Refining a minibinder against a cyclic nucleotide-binding domain-containing protein

The target is a cyclic nucleotide-binding domain-containing protein.

Target sequence: MTKSKINLKSKLESIKDYWSPKVIAELNDYQFKLAKIKDEFIWHEHNDTDEAFIVIEGNIEIELEDSTVELSEGEMFIVPKGAKHKPTARGEAHIMLIEPRDVKNTGDIENELTAKNDIWI

Starting binder sequence: SLLRRVRRLLQRVREAKENGEDFEEIRRQFGVANERFVERKREARASGASPEELAELKEMEELLQEAMQLMQMSG

This is the structural model for those sequences.
Amino acid sequence: MTKSKINLKSKLESIKDYWSPKVIAELNDYQFKLAKIKDEFIWHEHNDTDEAFIVIEGNIEIELEDSTVELSEGEMFIVPKGAKHKPTARGEAHIMLIEPRDVKNTGDIENELTAKNDIWI
Amino acid sequence: SLLRRVRRLLQRVREAKENGEDFEEIRRQFGVANERFVERKREARASGASPEELAELKEMEELLQEAMQLMQMSG
Repeated sequence: MTKSKINLKSKLESIKDYWSPKVIAELNDYQFKLAKIKDEFIWHEHNDTDEAFIVIEGNIEIELEDSTVELSEGEMFIVPKGAKHKPTARGEAHIMLIEPRDVKNTGDIENELTAKNDIWI
Repeated sequence: SLLRRVRRLLQRVREAKENGEDFEEIRRQFGVANERFVERKREARASGASPEELAELKEMEELLQEAMQLMQMSG
């Protein structure tokens, strides 16, 4: 792991695809990921983990079953585990996601697969 | 059809997970499927979907949700 500072906007400039979070750092069991998003994503939930959304640039909405959370640049929201949600960007948005590595749902083989599927930038 | 492509996508996720293969290409294909699904939902909303179309959309959403879970995608 590198011990140099991380410039979020520089890292975001290297991201060319949408809805494909890239890992930029780990802190204990937590990963910090950056993503570019546009349009809506599907309704989904994360059964075992909370997930933080932080808006770096742009605007998003996070629809929940009983409410909608609007986030602008510099704002964040934590989706609790088990909460069904649908994120949507107005145009293009750049976000950070913070969540633990998913090690509780897997044995040694799945832990290795999870690490292989992390895309570091 | 989009539904058939989504079914094949999920099957590919299951096979890759069982074989210990990475999901990089499949995640890219998931993104394309999501875009097409969103377009299909918009069209159904605009034209007034039949019960069959609504059932098909629901199935596609459930299959995409399962694929996302198996790949442990963030979002």

All the structures and outcomes here are computed rather than measured, with each design judged at its predicted interface.

What do Phe23Ala, Glu24Ser and Arg27Asn do to the starting binder, our first template?

Result: They are predicted to be harmful. In the template, Phe23 rests against the target's Leu113 and Asn117, while Arg27 hydrogen-bonds to the Asn117 backbone and Glu24 only grazes that residue. Shorter side chains may lose this hold, but the variant cannot be placed reliably.

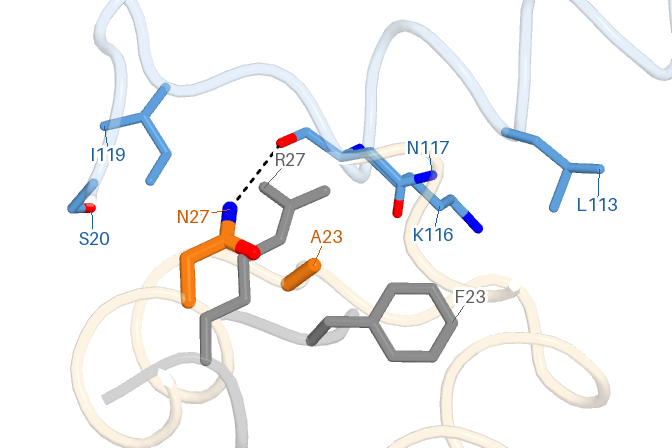
Phe23Ala and Arg27Asn near target Leu113 and Asn117, with old side chains gray, new ones orange and target residues blue. In every panel, a dashed line is a polar contact in that particular model; some don't hold up in repeat predictions, and the text doesn't count them.

How about Asp22Gln, Phe30Leu and Ser74Lys?

Result: This step comes out far behind in the prediction, with no dependable binding position. Asp22 hardly meets the target, but Phe30 leans on target Phe41, and Ser74 hydrogen-bonds to target Lys33 and Glu99. A lysine near Lys33 might be crowded or repelled.

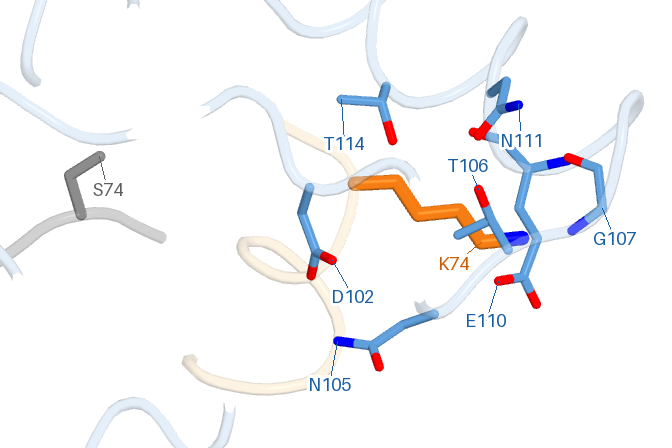
Ser74Lys overlaid on the template's pose, near target Asp102, Glu110 and Thr114.

What happens with Phe23Met, Glu61Tyr and Gly75Tyr?

Result: The variant is a poorer predicted binder. Besides replacing Phe23, it alters Glu61, which skims target Trp43, and the terminal Gly75, whose backbone hydrogen-bonds to target His44, Glu51 and His85. Its placement is uncertain, so the contacts cannot identify a culprit.

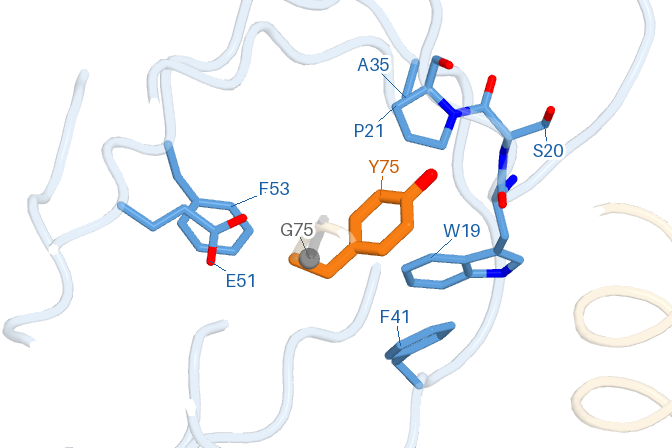
Gly75Tyr among target Trp19, Pro21, Phe41 and Glu51.

How do Phe23His and Asn34Tyr fare?

Result: They are predicted to be very damaging. Asn34, in the binder's second helix, touches target Phe41 and hydrogen-bonds to the backbone of target Glu40. Tyrosine may be too bulky there, and histidine may pack less well than Phe23, though no trustworthy complex emerges to check.

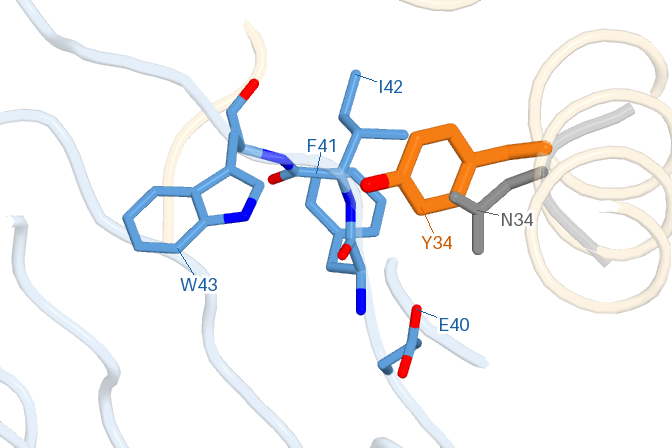
Asn34Tyr overlaid on the template's pose, beside target Glu40, Phe41 and Ile42.

What about Glu61Leu with Ser74Arg?

Result: This is a much poorer predicted binder, without a settled position. As with lysine earlier, a long, positive side chain replaces the small Ser74, hinting that its site by target Lys33 and Glu99 suits neither.

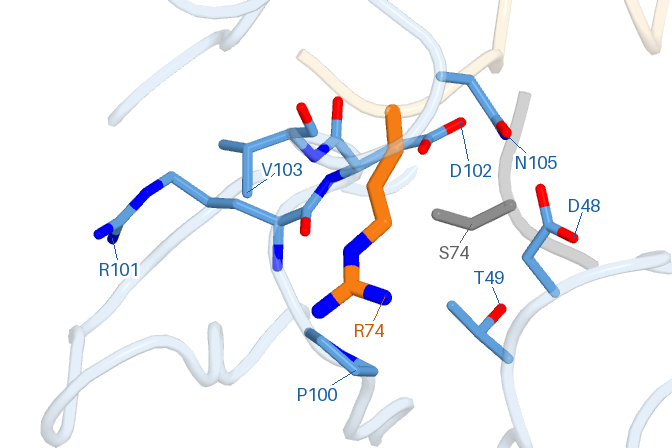
Ser74Arg overlaid on the template's pose, near target Pro100, Arg101 and Asp102.

What does Gln72Tyr do alone?

Result: It is predicted to be harmful. The binder's Gln72 hydrogen-bonds to target Asp102 and Thr114. A large ring may fit this polar patch badly, although the variant's own contacts are uncertain.

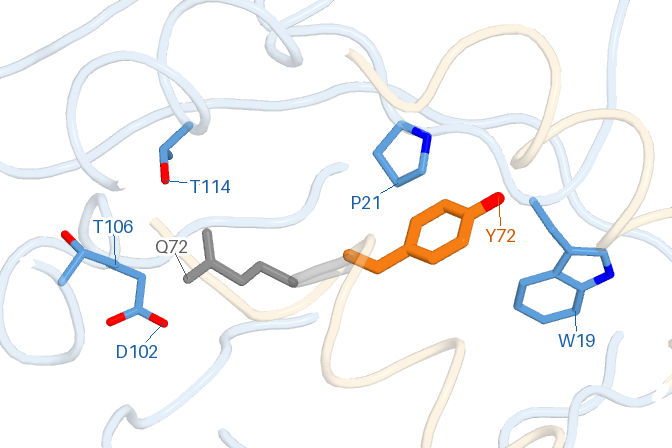
Gln72Tyr overlaid on the template's pose, near target Asp102, Thr106 and Thr114.

And Met68Phe, in the binder's third helix?

Result: It is predicted to be tolerated, with no clear gain, so the template stays. Methionine lies against target Phe41, Ile42 and His44. The ring trades Ile42 for His46, apparently an even exchange.

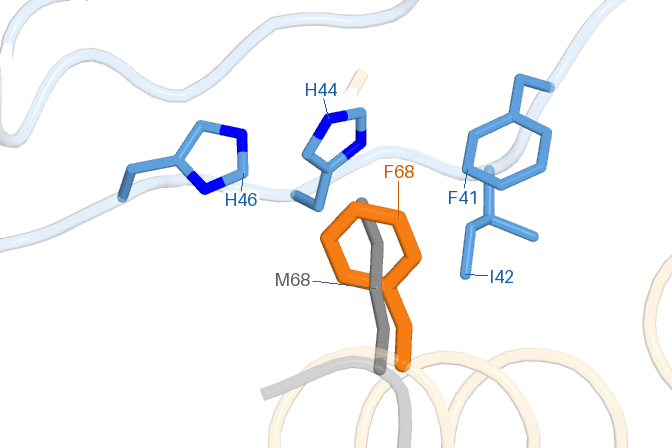
Met68Phe beside target Phe41, Ile42, His44 and His46.

What follows from Gly31Leu and Gly75Phe?

Result: The pair is predicted to be helpful and becomes the template. Leu31 reaches target Trp19, where glycine made no lasting contact. Phe75 keeps the terminal backbone hydrogen bonds and settles among target Trp19, Pro21, Ala35, Ile37, Phe41, Ile95 and Leu97.

Covering this nonpolar surface probably outweighs the polar links lost by binder Arg27, Asn34 and Arg42, though neither change is tested alone. The earlier tyrosine at 75 may have suffered from its hydroxyl or from its companion changes.

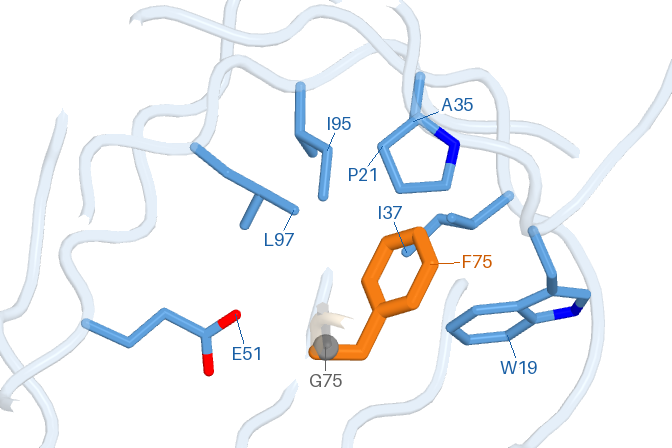
Gly75Phe among target Trp19, Pro21, Ile37, Ile95 and Leu97.

Where do Phe37Ser, Val38Asn and Ser74His lead?

Result: They come out behind in the prediction. Ser37 gives up the ring's contact with target Ile42. His74 touches target His46 and Glu99 but lacks serine's hydrogen bonds, and binder Phe23 loses its hold. New hydrogen bonds from Asn38 to target Glu40 and the Phe41 backbone apparently do not compensate.

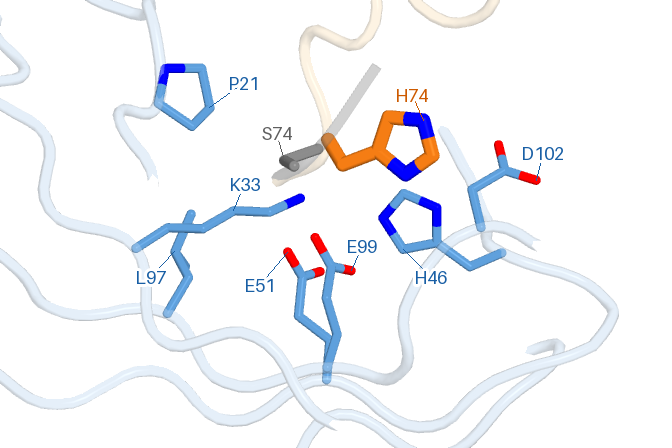
Ser74His near target Lys33, His46 and Glu99.

What is the effect of Gly20Glu, Gln72Phe and Phe75Ile?

Result: The step is predicted to be damaging. Glu20 adds contact with target Ile109, but Phe72 cannot make glutamine's hydrogen bonds. Ile75 no longer reaches target Ala35, Ile37, Ile95 or Leu97, suggesting that it leaves the pocket partly empty.

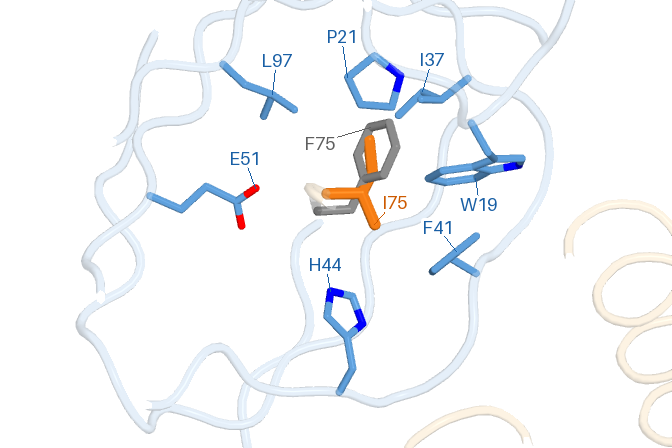
Phe75Ile among target Trp19, Pro21, Ile37, Phe41 and Leu97.

How do Leu31Val, Arg36Gly and Ser50Thr compare with the template?

Result: They come out ahead in the prediction and are carried forward. Val31 still meets target Trp19, while positions 36 and 50 make no stable target contact before or after. Binder Arg27 and Asn34 regain hydrogen bonds to the target backbone, and Phe23 leaves target Leu113. The changed residues' own contacts do not explain the gain.

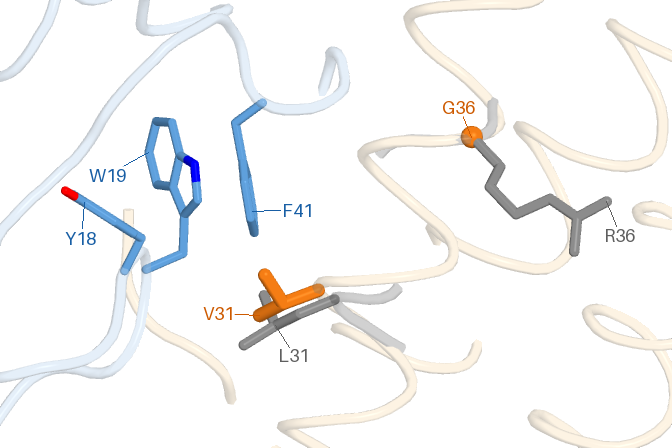
Leu31Val and Arg36Gly with target Tyr18, Trp19 and Phe41.

What about Phe23Thr, Val38His and Lys41His?

Result: The variant is a poorer predicted binder. Thr23 hydrogen-bonds to target Asn117 without the ring's packing, and His38 adds contact with target Phe41. His41 loses lysine's salt bridge to target Glu40, which may matter even though binder Arg42 picks one up.

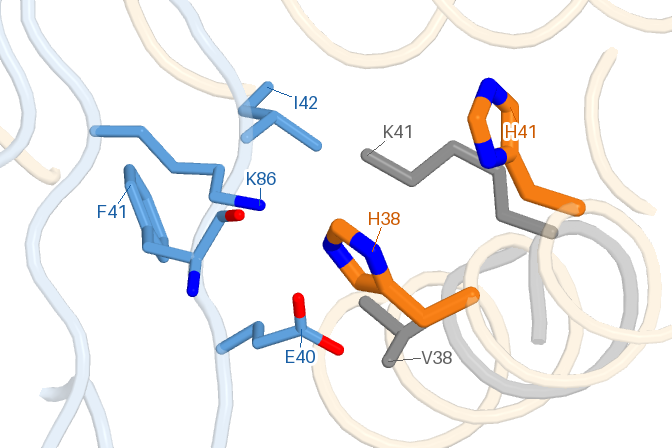
Val38His and Lys41His near target Glu40, Phe41 and Lys86.

What do Gln72Lys, Ser74His and Phe75Lys do to the binder's tail?

Result: They are predicted to be very harmful, leaving no reliable binding arrangement. Lysine would put a charge in the oily pocket that Phe75 fills, which is probably costly, and the hydrogen-bonding Gln72 and Ser74 are replaced too.

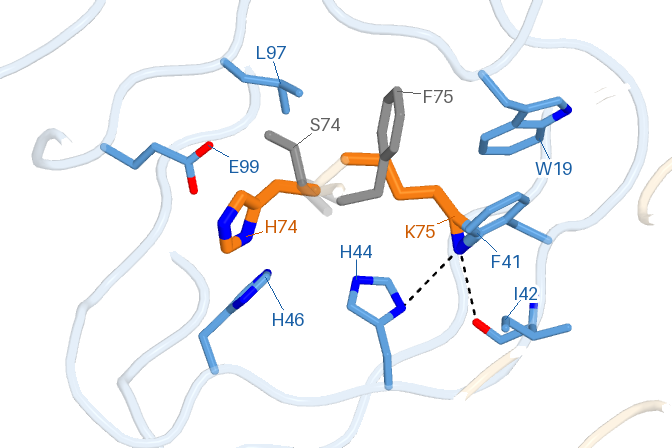
Phe75Lys and Ser74His near target Trp19, Phe41, Leu97 and Glu99.

How does the binder take Val31Gly, Lys41Arg and Met68Leu?

Result: It comes out far behind in the prediction. Arg41 keeps the salt bridge to target Glu40, and Leu68 has the same partners as methionine. Gly31 loses touch with target Trp19, making it the likeliest suspect, though the contacts change little for so large a drop.

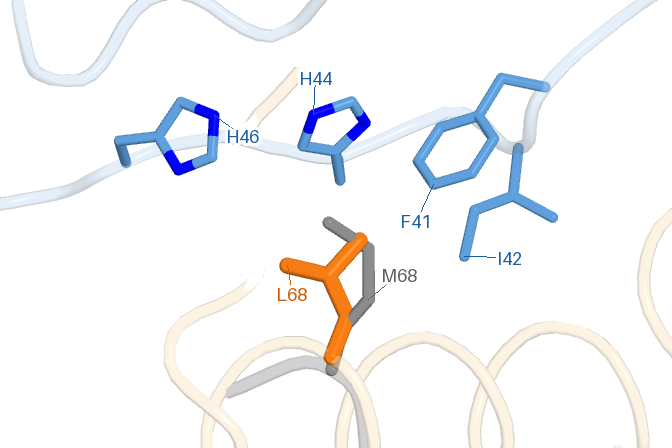
Met68Leu beside target Phe41, Ile42 and His44.

What does Glu35Phe do by itself?

Result: It is predicted to be advantageous and joins the template. Glutamate only brushes target Lys38, whereas the ring lies against target Tyr18, Trp19, Lys38 and Asp39. Binder Phe30 also gains contact with target Ile42. The benefit plausibly comes from covering aromatic surface that glutamate leaves unused.

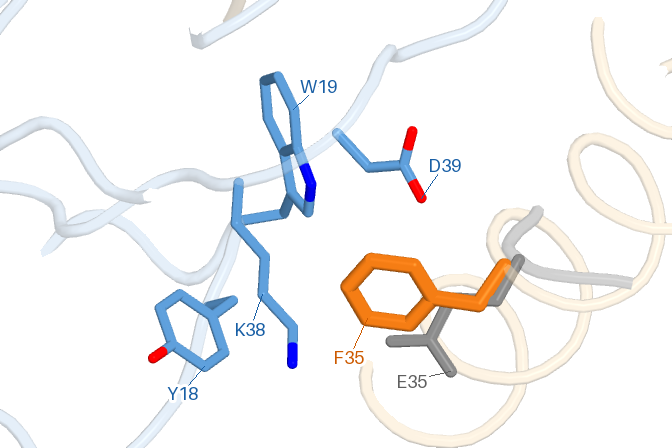
Glu35Phe beside target Tyr18, Trp19, Lys38 and Asp39.

What happens with Asp22Ser, Lys41Arg and Gln72Gly?

Result: The step is predicted to be harmless but no better, and is not kept. Ser22 swaps contact with target Lys116 for a hydrogen bond to Asn117, and binder Arg41 and Arg42 both pair with target Glu40. Gly72 drops glutamine's hydrogen bonds, so they appear dispensable, and the earlier rings there may have suffered from bulk.

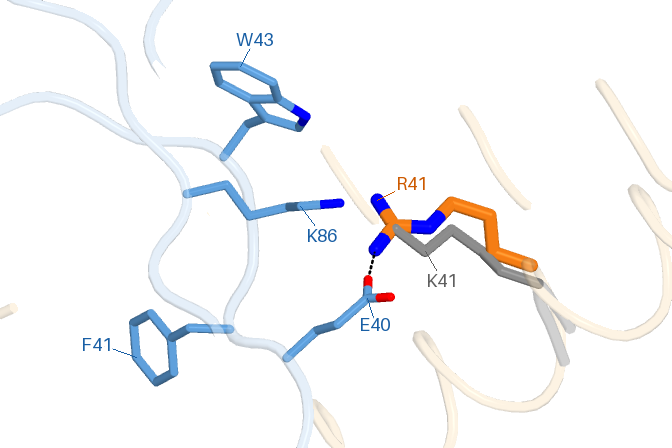
Lys41Arg near target Glu40 and Lys86.

How do Asn34Val, Met68His and Gln72Gly fare?

Result: The variant is a better predicted binder and becomes the template. Val34 exchanges hydrogen bonds to the target backbone for nonpolar contact with target Phe41 and Ile42. His68 keeps methionine's partners, and Gly72 just grazes target Asp102. Compact valine may suit this hydrophobic patch, but the credit cannot be separated.

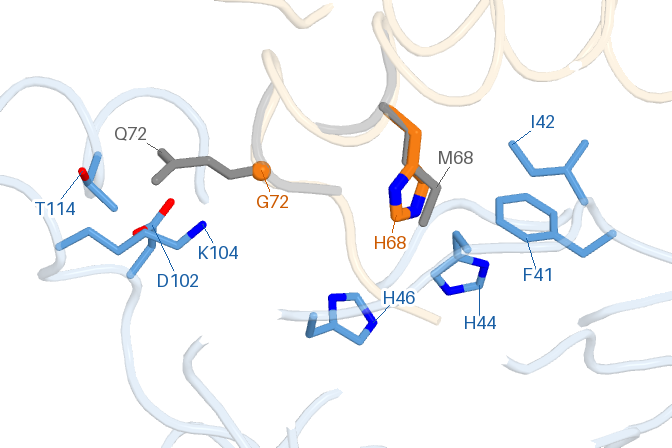
Met68His and Gln72Gly near target Phe41, Ile42, His44 and Asp102.

That design is the best overall, a far better predicted binder than the start, with a confidently modelled interface. It carries Gly31Val, Asn34Val, Glu35Phe, Arg36Gly, Ser50Thr, Met68His, Gln72Gly and Gly75Phe.

Final sequence: SLLRRVRRLLQRVREAKENGEDFEEIRRQFVVAVFGFVERKREARASGATPEELAELKEMEELLQEAHQLMGMSF

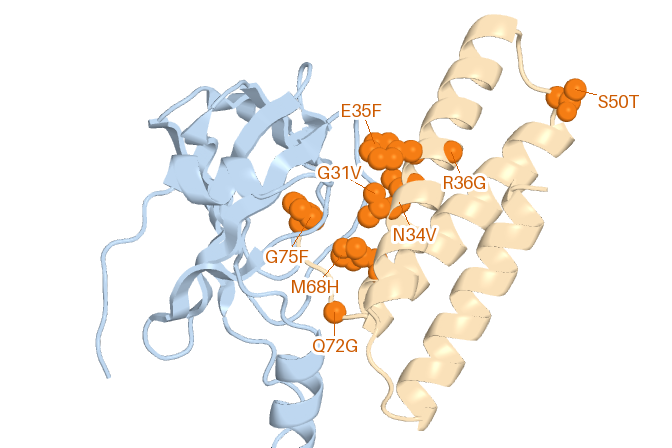
The whole final complex, with the target pale blue, the binder pale orange and side chains that differ from the start as orange spheres.

For this target, the predictions favor hydrophobic cover around its Trp19, Phe41 and Ile42. On the binder, that means phenylalanine at 75 to fill the pocket while its backbone hydrogen-bonds, plus an aliphatic residue at 31 and phenylalanine at 35 against Trp19. Only the gain at 35 is isolated. Binder Phe30, Val34, Phe37 and Leu64 cover the Phe41 and Ile42 patch, alongside methionine, phenylalanine or histidine at 68.

Around that core, the favored designs keep Phe23 against target Asn117, a small polar Ser74 by target Lys33 and Glu99, and a positive residue at 41 facing target Glu40. The predictions argue against large aromatic rings at 72 and, from combined changes only, against bulky residues at 74, tyrosine at 34, a return to glycine at 31, and lysine, isoleucine or tyrosine at 75.